# Designing a minibinder against a bacterial MmcQ/YjbR family protein

The target is a bacterial DNA-binding protein of the MmcQ/YjbR family.

Target sequence: MELTRLRSFLLTLPGAQEDTPFGPEILVYRIAGKMFALLDWQAEPLRLNLKCEPELALLLRELHPEVKPGWHMNKQHWNTVTFSDGLADDLWQGWVHHSYERVVAGLPKAKRPQAPQQ

Starting binder sequence: SEERRRKRRALLRMLERYTKDEVEFALNKYGGSPRKVIRALMRMAGLSSEEDFQRALRTFRRVARRRLAQ

Folding the sequences together gives this model.
């Protein structure tokens, strides 16, 4: 996985903003001020923290060796995805969308982004 | 200096924007120590004064108390 490709995908999500609240080595992605992804871009392979429904988080860790408990996060609600060469795009893209949607669902209705039209 | 004041203000604003998840990440990464969190962030911002440290530490502790109570 190339850093530019992953960053571009994260920033396509409606209202997504990139920030560096822990300095330049960690990228945080927020929607309406709430984190939905944390990227350790200095890691090789790249590592991405994503929010997840707790029962699904446990299942993903069992099914996918790339998925571990959230690095420096609440491990009930967060996973870390390691981007190994064999990780299918539709898997990690789905996990990103799941994280984003969970954070959006917790926002007041007035703060929710409008979905882009295809 | 003016540059130091700008760096301090930028750091304080950044800390005030921390969510609960960001407070938890910072504490976990630096071993549960607000002092270690602030020392690391100040080093990256190019701040070293004890006055700036105490200001940033007070801000972080206040933000952390508010966020962790949610």
């Amino acid at each position: 996985m190339e850093l530019t490709r992953l960053r571009s995908f994260l920033l396509t999500l409606p209202g997504a903003q990139e920030d560096t609240p822990f300095g330049p080595e960690i990228l945080v992605y927020r929607i309406a001020g709430k984190m939905f992804a944390l990227l350790d871009w200095q890691a090789e392979p790249l590592r991405l923290n994503l929010k997840c429904e707790p029962e699904l988080a446990l299942l993903l860790r069992e099914l996918h060796p790339e998925v571990k408990p959230g690095w420096h996060m609440n491990k009930q609600h967060w996973n870390t995805v390691t981007f190994s060469d064999g990780l299918a795009d539709d898997l990690w893209q789905g996990w990103v969308h799941h994280s984003y949607e969970r954070v959006v669902a917790g926002l007041p209705k007035a703060k929710r982004p409008q979905a882009p039209q295809q | 200096s003016e540059e130091r004041r700008r760096k301090r203000r930028a750091l304080l604003r950044m800390l005030e924007r921390y969510t609960k998840d960001e407070v938890e990440f910072a504490l976990n990464k630096y071993g549960g120590s607000p002092r270690k969190v602030i020392r690391a962030l100040m080093r990256m911002a190019g701040l070293s004064s004890e006055e700036d440290f105490q200001r940033a530490l007070r801000t972080f502790r206040r933000v952390a108390r508010r966020r962790l109570a949610q």

All structures and binding outcomes described here are computed predictions, not measurements.

## Helix 3, helix 2 and the target's Phe22 loop

The first step makes the replacement M44E in helix 3 of the binder, and the modelled interaction stays about the same. Met44 lies against Phe22 and Gly23 in a target loop, whereas glutamate rests on the neighboring Pro24. The binder's Glu22 also loses contact with target Met35. Since a charged side chain does about as well here, the methionine's nonpolar contacts seem to bring little net benefit. The starting design remains the current lead.

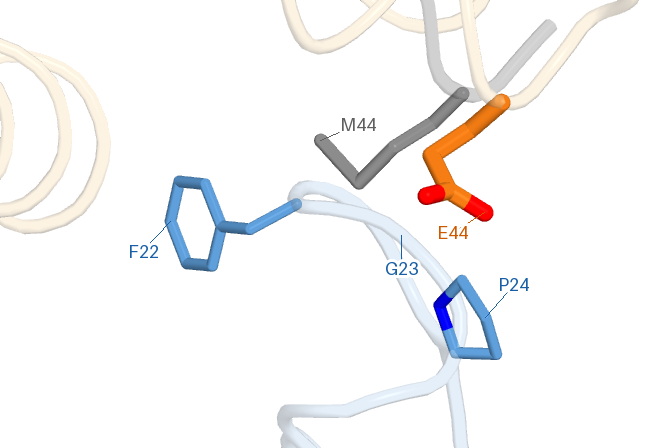
M44E is shown beside target Phe22, Gly23 and Pro24, with the old side chain in gray, the new one in orange and the target's residues in blue. Dashes in these pictures mark polar contacts in a single prediction; some don't hold up in repeat predictions, and the text doesn't count them.

The next step pairs Y18F, in the loop after the binder's first helix, with F25I in helix 2. The pair is computed to be strongly unfavorable and is not kept. In the current lead, Tyr18 hydrogen bonds to the backbone of target Pro21, while the binder's Phe25 sits among target Phe22, Ile26, Leu38, Trp71, His72 and Met73. The variant lacks both the hydroxyl of Tyr18 and the ring of Phe25. It cannot be placed reliably on the target, and either loss could be responsible.

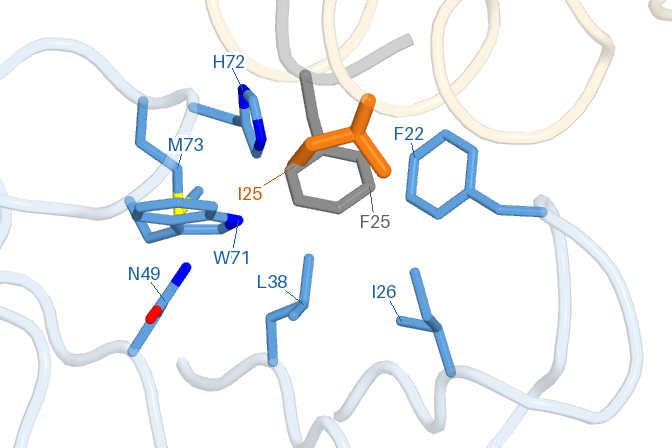
F25I is shown among target Phe22, Ile26, Leu38, Asn49, Trp71, His72 and Met73.

With M44S, back in helix 3, the modelled interaction gets stronger. The small, polar serine gives up methionine's contact with target Phe22 and only grazes Gly23 and Pro24. No new contact accounts for the gain, though a short side chain may be easier to accommodate beside this loop than methionine or glutamate. The Ser44 design becomes the current lead.

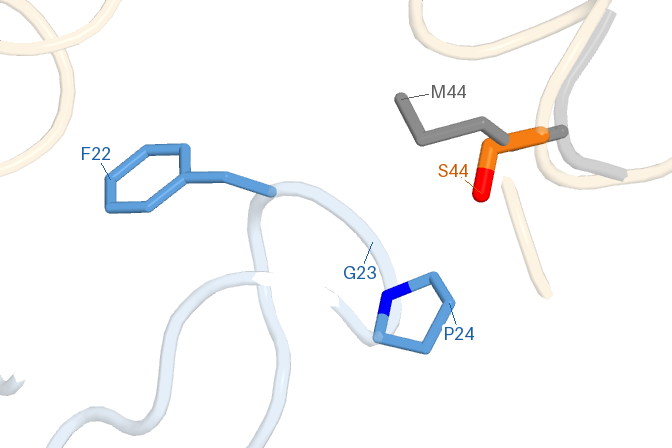
M44S is shown next to target Phe22, Gly23 and Pro24.

Y30G, in the binder's helix 2, is computed to be favorable. Neither tyrosine nor glycine keeps a steady contact with the target, but Val37 in the binder's helix 3 now reaches target Phe22. Glycine usually costs a helix some stability, so the benefit is probably indirect: removing the bulky ring may let the helices settle differently around Phe22. Gly30 is carried forward with Ser44.

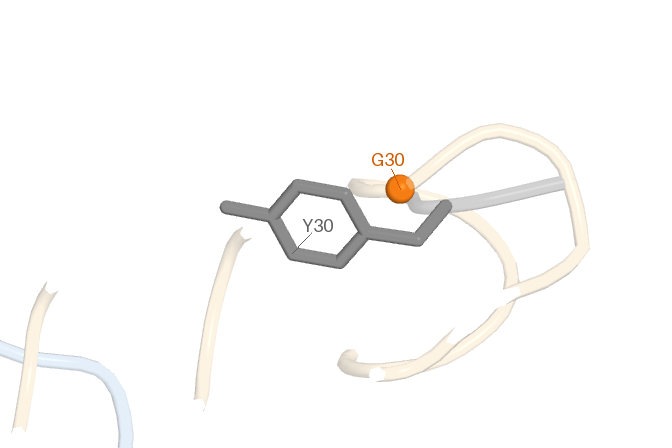
Y30G is shown on the binder, with no target residue near enough to be drawn.

## The pocket around target Leu38 and Trp71

This step tries F25L in helix 2, and the modelled interaction gets much weaker. Leucine still meets target Phe22, Leu38 and Met73, but it does not reach Ile26, Trp71 or His72 as phenylalanine does. The binder's Asp21 also comes away from target Trp78. Leucine is thoroughly hydrophobic, so the result suggests that this pocket needs the reach and flat shape of a ring as well. Phe25 stays.

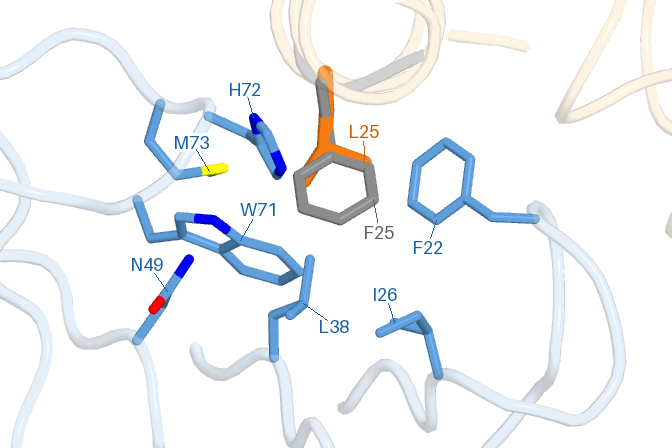
F25L is shown with target residues including Phe22, Ile26, Leu38, Trp71, His72 and Met73.

F25I, now made alone, is computed to be strongly unfavorable. Like leucine, isoleucine keeps target Phe22, Leu38 and Met73 and loses Ile26, Trp71 and His72, and again the binder's Asp21 parts from target Trp78. New contacts from Ile25 to target Met35 and from binder Leu41 to target Gly23 do not make up the difference. Both branched side chains leave the same part of the pocket untouched, which supports the argument from shape. The current lead is unchanged.

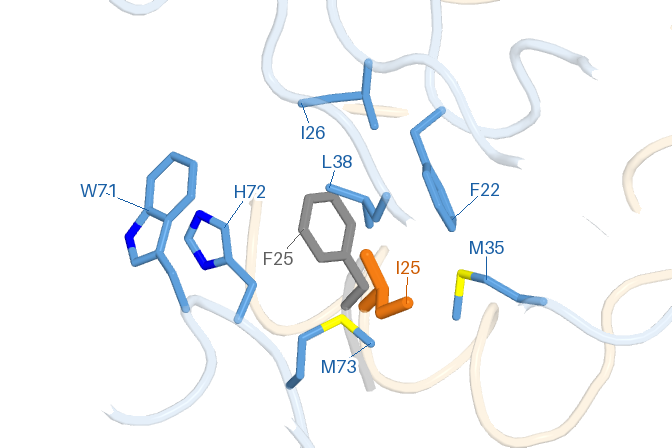
F25I is shown with target Phe22, Ile26, Met35, Leu38, Trp71, His72 and Met73.

When the replacement is F25Y, the modelled interaction gets weaker, though by less than with leucine or isoleucine. Tyrosine holds on to target His72 along with Phe22, Leu38 and Met73, but loses Ile26 and Trp71. The ring appears to preserve part of the fit, while the hydroxyl adds length and polarity that a largely nonpolar pocket may not accept. The current lead keeps phenylalanine.

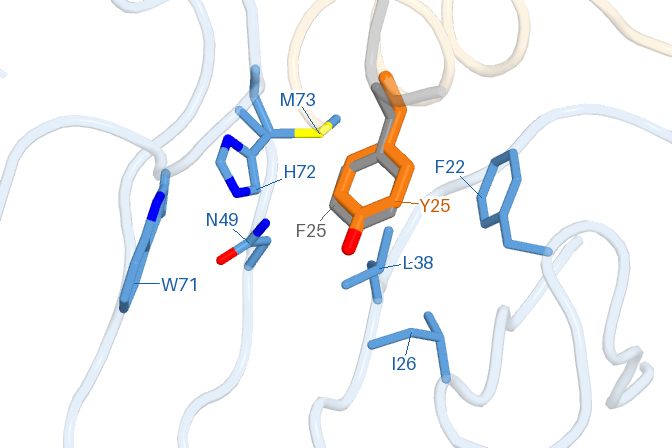
F25Y is shown amid target residues including Phe22, Ile26, Leu38, Trp71, His72 and Met73.

## Around target Arg30

The next step combines E22D in helix 2 with S48T in a binder loop, and the pair is computed to be favorable. Like the glutamate before it, Asp22 lies against target Phe22 and forms a salt bridge with target Arg30. Position 48 has no lasting contact with the target as either serine or threonine. A shorter acid may hold the same bridge with less flexibility to lose, but the contacts do not explain the gain, and neither replacement is tested alone. Both enter the current lead.

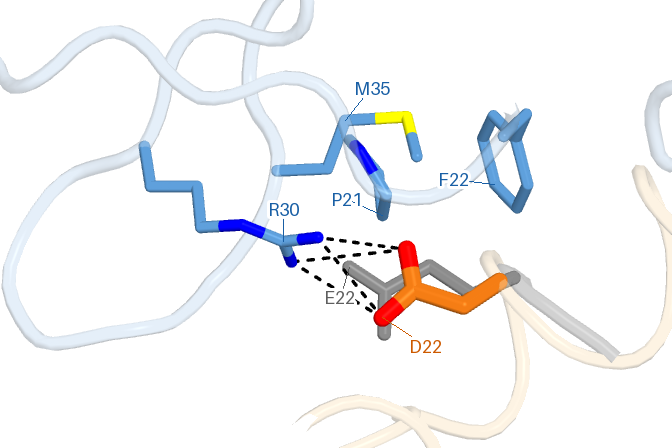
E22D is shown near target Pro21, Phe22, Arg30 and Met35.

Y18F and D22M together make the modelled interaction much weaker. No dependable bound arrangement emerges, so only the old contacts can guide the interpretation. Phenylalanine lacks the hydroxyl that binder Tyr18 can offer to the backbone of target Pro21, and methionine has no charge to pair with target Arg30. Losing these polar anchors could leave the binder poorly oriented, although their shares cannot be separated. Neither replacement is kept.

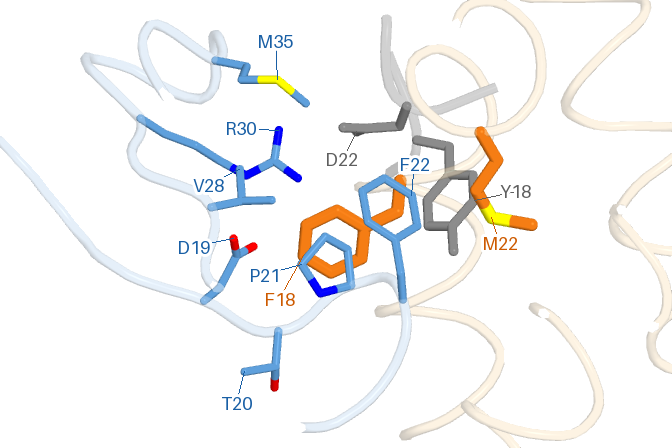
Y18F and D22M are laid onto the earlier design's pose, near target residues including Pro21, Phe22, Arg30 and Met35.

Pairing D22M with S44M is computed to be strongly unfavorable. The binder's Met22 touches target Phe22, Arg30 and Met35, but the salt bridge is gone, and the binder's Arg17 now sits close to the like charge of Arg30. Binder Met44 leans on target Gly23 and Pro24, where serine only skims Pro24. Added nonpolar contact seems a poor substitute for charge pairing, although undoing the earlier gain at position 44 may contribute too. Asp22 and Ser44 remain.

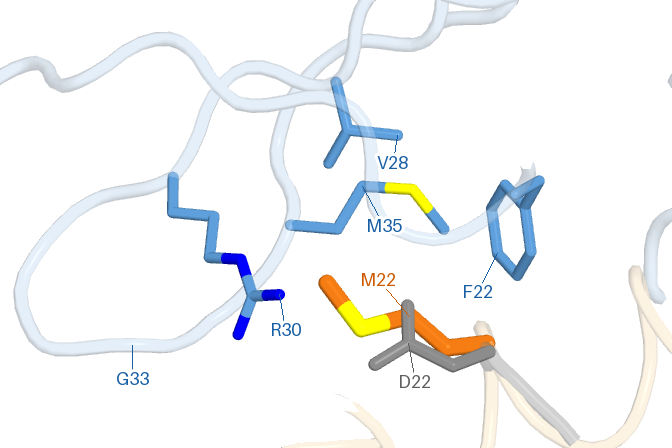
D22M is shown with target Phe22, Val28, Arg30, Gly33 and Met35.

## Helix 2 along target His72 and Trp78

K29T, in helix 2, leaves the modelled interaction essentially unchanged. Lysine lies along target His72, and the shorter threonine only brushes it. That contact can evidently be thinned at little predicted cost, a reminder that a residue can touch the target without contributing much. The current lead retains Lys29.

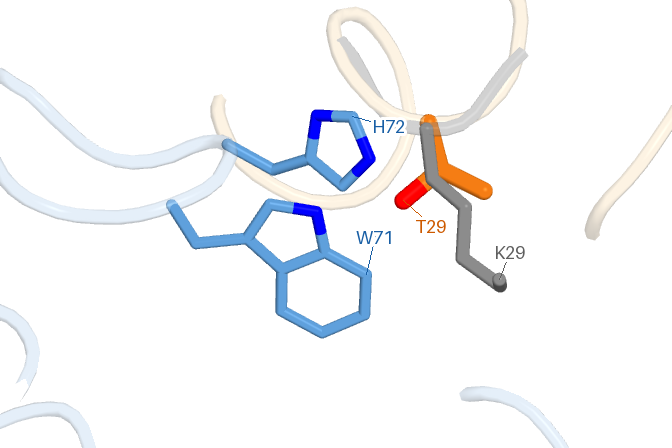
K29T is shown beside target Trp71 and His72.

In the same helix, E24G is computed to be about neutral. The binder's Glu24 makes only glancing contact with target His72 and Asn74, and glycine keeps a faint touch on His72. Removing the whole side chain and its charge changes little, which suggests that the position is peripheral. With no clear gain, Glu24 stays.

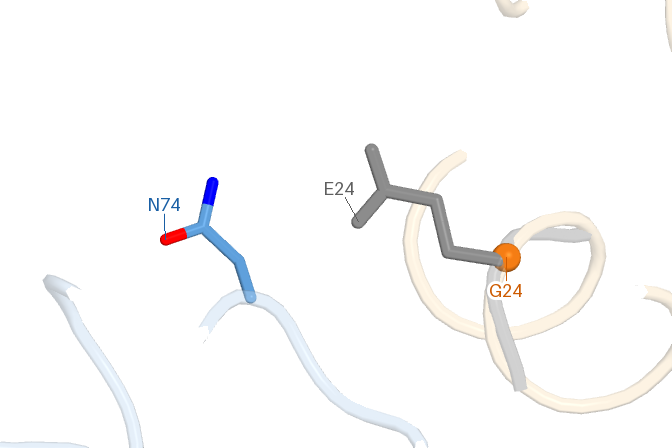
E24G is shown near target Asn74.

The step to D21L, near the start of helix 2, makes the modelled interaction much weaker. The binder's Asp21 rests against target Trp78, and the leucine variant yields no trustworthy placement to compare with it. Aspartate can accept hydrogen bonds, as it does from Trp78 in the starting design, and it often stabilizes the first turn of a helix. Leucine's side chain offers neither polar role, which may explain the loss. The replacement is dropped.

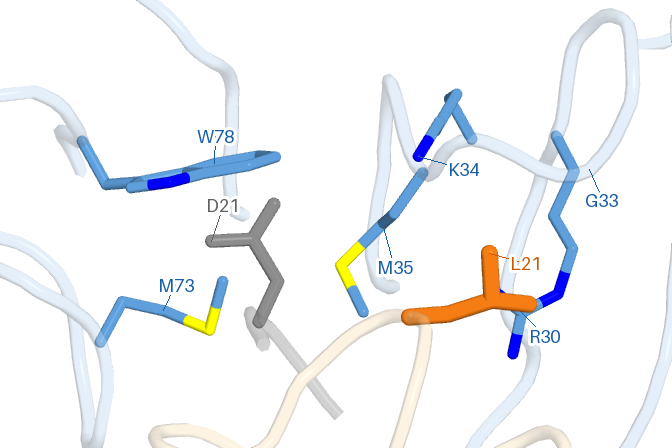
D21L is laid onto the earlier design's pose, with target Arg30, Gly33, Lys34, Met35, Met73 and Trp78.

D21M in helix 2, made together with L41Q in helix 3, is computed to be unfavorable. Met21 keeps the contact with target Trp78 and adds Met35 and Met73. Where binder Leu41 covers target Pro21 and Phe22, glutamine hydrogen bonds to the backbone of target Thr20 and Pro21 and lies against Phe22 and Gly23. The binder's Lys29 also reaches target Ile26, and its Ser44 settles onto target Pro24.

A busier interface is therefore not necessarily predicted to bind better. Burying glutamine means stripping water from it, a cost that new hydrogen bonds may not repay, and losing the binder's Asp21 may matter as well. Neither replacement is carried forward.

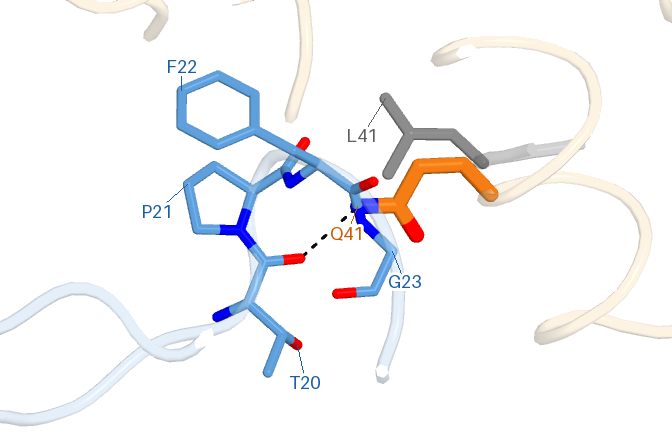
L41Q is shown against target Thr20, Pro21, Phe22 and Gly23.

## Around target Pro21 and Phe22

With M14F in helix 1 and K36A in helix 3, the modelled interaction becomes far weaker. Binder position 14 touches target Pro21 as either methionine or phenylalanine, and position 36 has no steady target contact before or after. The contacts thus leave the result unexplained. A rigid ring may fit less well than flexible methionine, or the lysine may matter within the binder itself. The current lead stands.

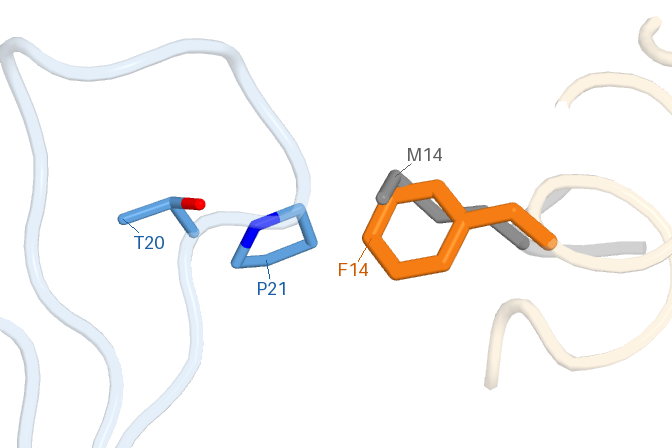
M14F is shown next to target Thr20 and Pro21.

The combination of D22H in helix 2 and S44A in helix 3 is computed to be strongly unfavorable. The variant's position on the target is too uncertain for its contacts to be read. Histidine is bulkier than aspartate and lacks the negative charge that pairs with target Arg30, whereas alanine is a modest change at a site that scarcely meets target Pro24. This makes D22H the likelier cause, though the step does not isolate it. Both replacements are set aside.

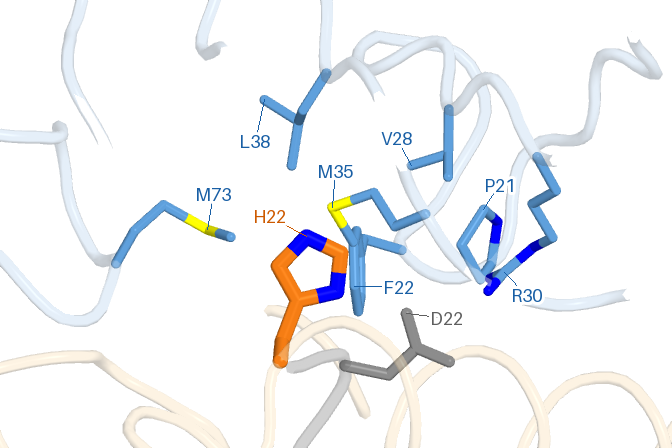
D22H is laid onto the earlier design's pose, among target residues including Pro21, Phe22, Arg30 and Met35.

Next come the adjacent loop replacements Y18F and T19D, and the modelled interaction gets weaker. Phe18 still lies against target Pro21 and Phe22, but the hydrogen bond to the Pro21 backbone disappears. The binder's new Asp19 rests on target Lys34, where threonine only grazes Arg30, Gly33 and Lys34. Elsewhere, binder Asp21 gains a salt bridge with target Lys51 and a hydrogen bond to target Trp78, while binder Val37 loses target Phe22.

Every variant containing Y18F is computed to be unfavorable, which points to a role for the tyrosine hydroxyl. This remains an inference, because each carries a second replacement. Tyr18 and Thr19 are retained.

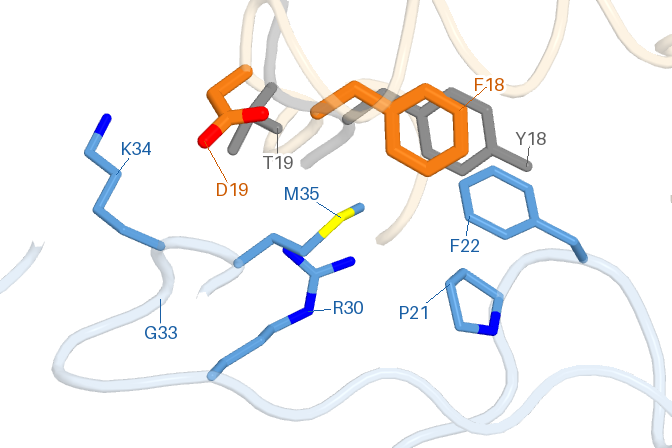
Y18F and T19D are shown with target Pro21, Phe22, Arg30, Gly33, Lys34 and Met35.

## The backbone of target His72

N28I, in helix 2, is computed to be strongly unfavorable. The binder's Asn28 both touches target His72 and hydrogen bonds to its backbone. Isoleucine preserves the touch but cannot make the bond, and so may leave a polar backbone group without a partner. Asn28 stays in the current lead.

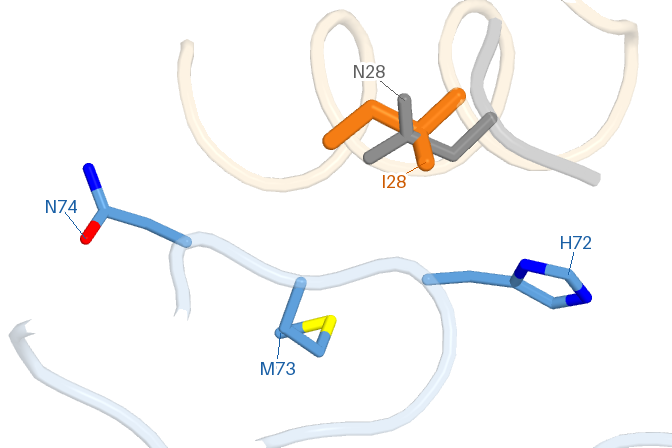
N28I is shown beside target His72, Met73 and Asn74.

With N28V at the same position, the modelled interaction again gets much weaker. Valine likewise meets target His72 without the hydrogen bond. Since it is smaller than isoleucine, excess bulk is a less convincing explanation than the missing bond, although both residues also branch close to the backbone, which can be awkward in a helix. The replacement is not adopted.

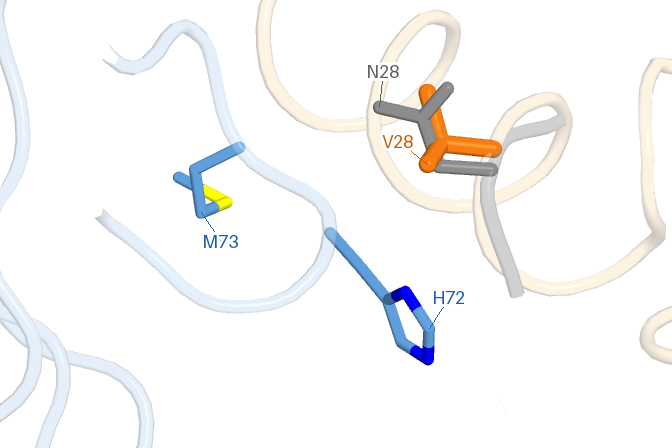
N28V is shown beside target His72 and Met73.

## The interface as a whole

The best design overall carries E22D, Y30G, M44S and S48T. Its modelled interaction is much stronger than that of the starting design, and its interface is predicted with confidence.

Final binder sequence: SEERRRKRRALLRMLERYTKDDVEFALNKGGGSPRKVIRALMRSAGLTSEEDFQRALRTFRRVARRRLAQ

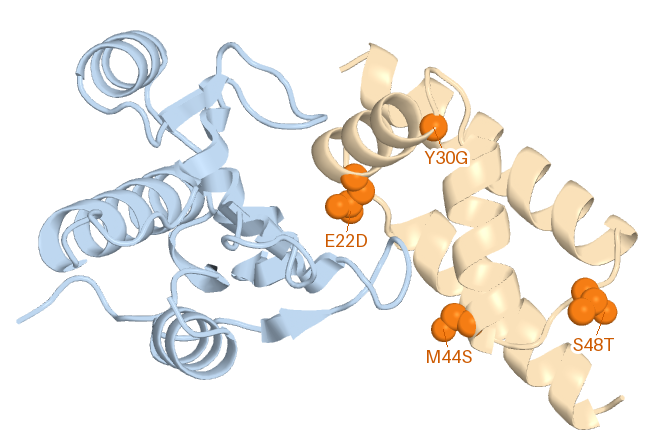
The whole final complex is shown with the target in pale blue, the binder in pale orange and the side chains that differ from the start as orange spheres.

The predictions favor a binder that surrounds target Phe22 and fills the adjoining pocket. Phenylalanine is the preferred side chain at binder position 25, where it spans from target Phe22 and Leu38 to Ile26 and Trp71. The binder's Met14, Tyr18, Ala26, Val37 and Leu41 supply a largely nonpolar cover for target Pro21 and Phe22.

Around this core, the predictions favor specific polar side chains on the binder: asparagine at 28 for the backbone of target His72, aspartate at 21 beside target Trp78, an acid at 22 facing target Arg30, and probably tyrosine at 18 for the backbone of target Pro21. They also favor serine at 44 and glycine at 30, small residues that make little or no contact themselves, while positions 24 and 29 tolerate the replacements tried.

The changes to avoid, on these predictions, are a branched aliphatic side chain or an added hydroxyl at position 25, and nonpolar side chains in place of the polar ones at 21, 28 and probably 22, even where they touch more of the target.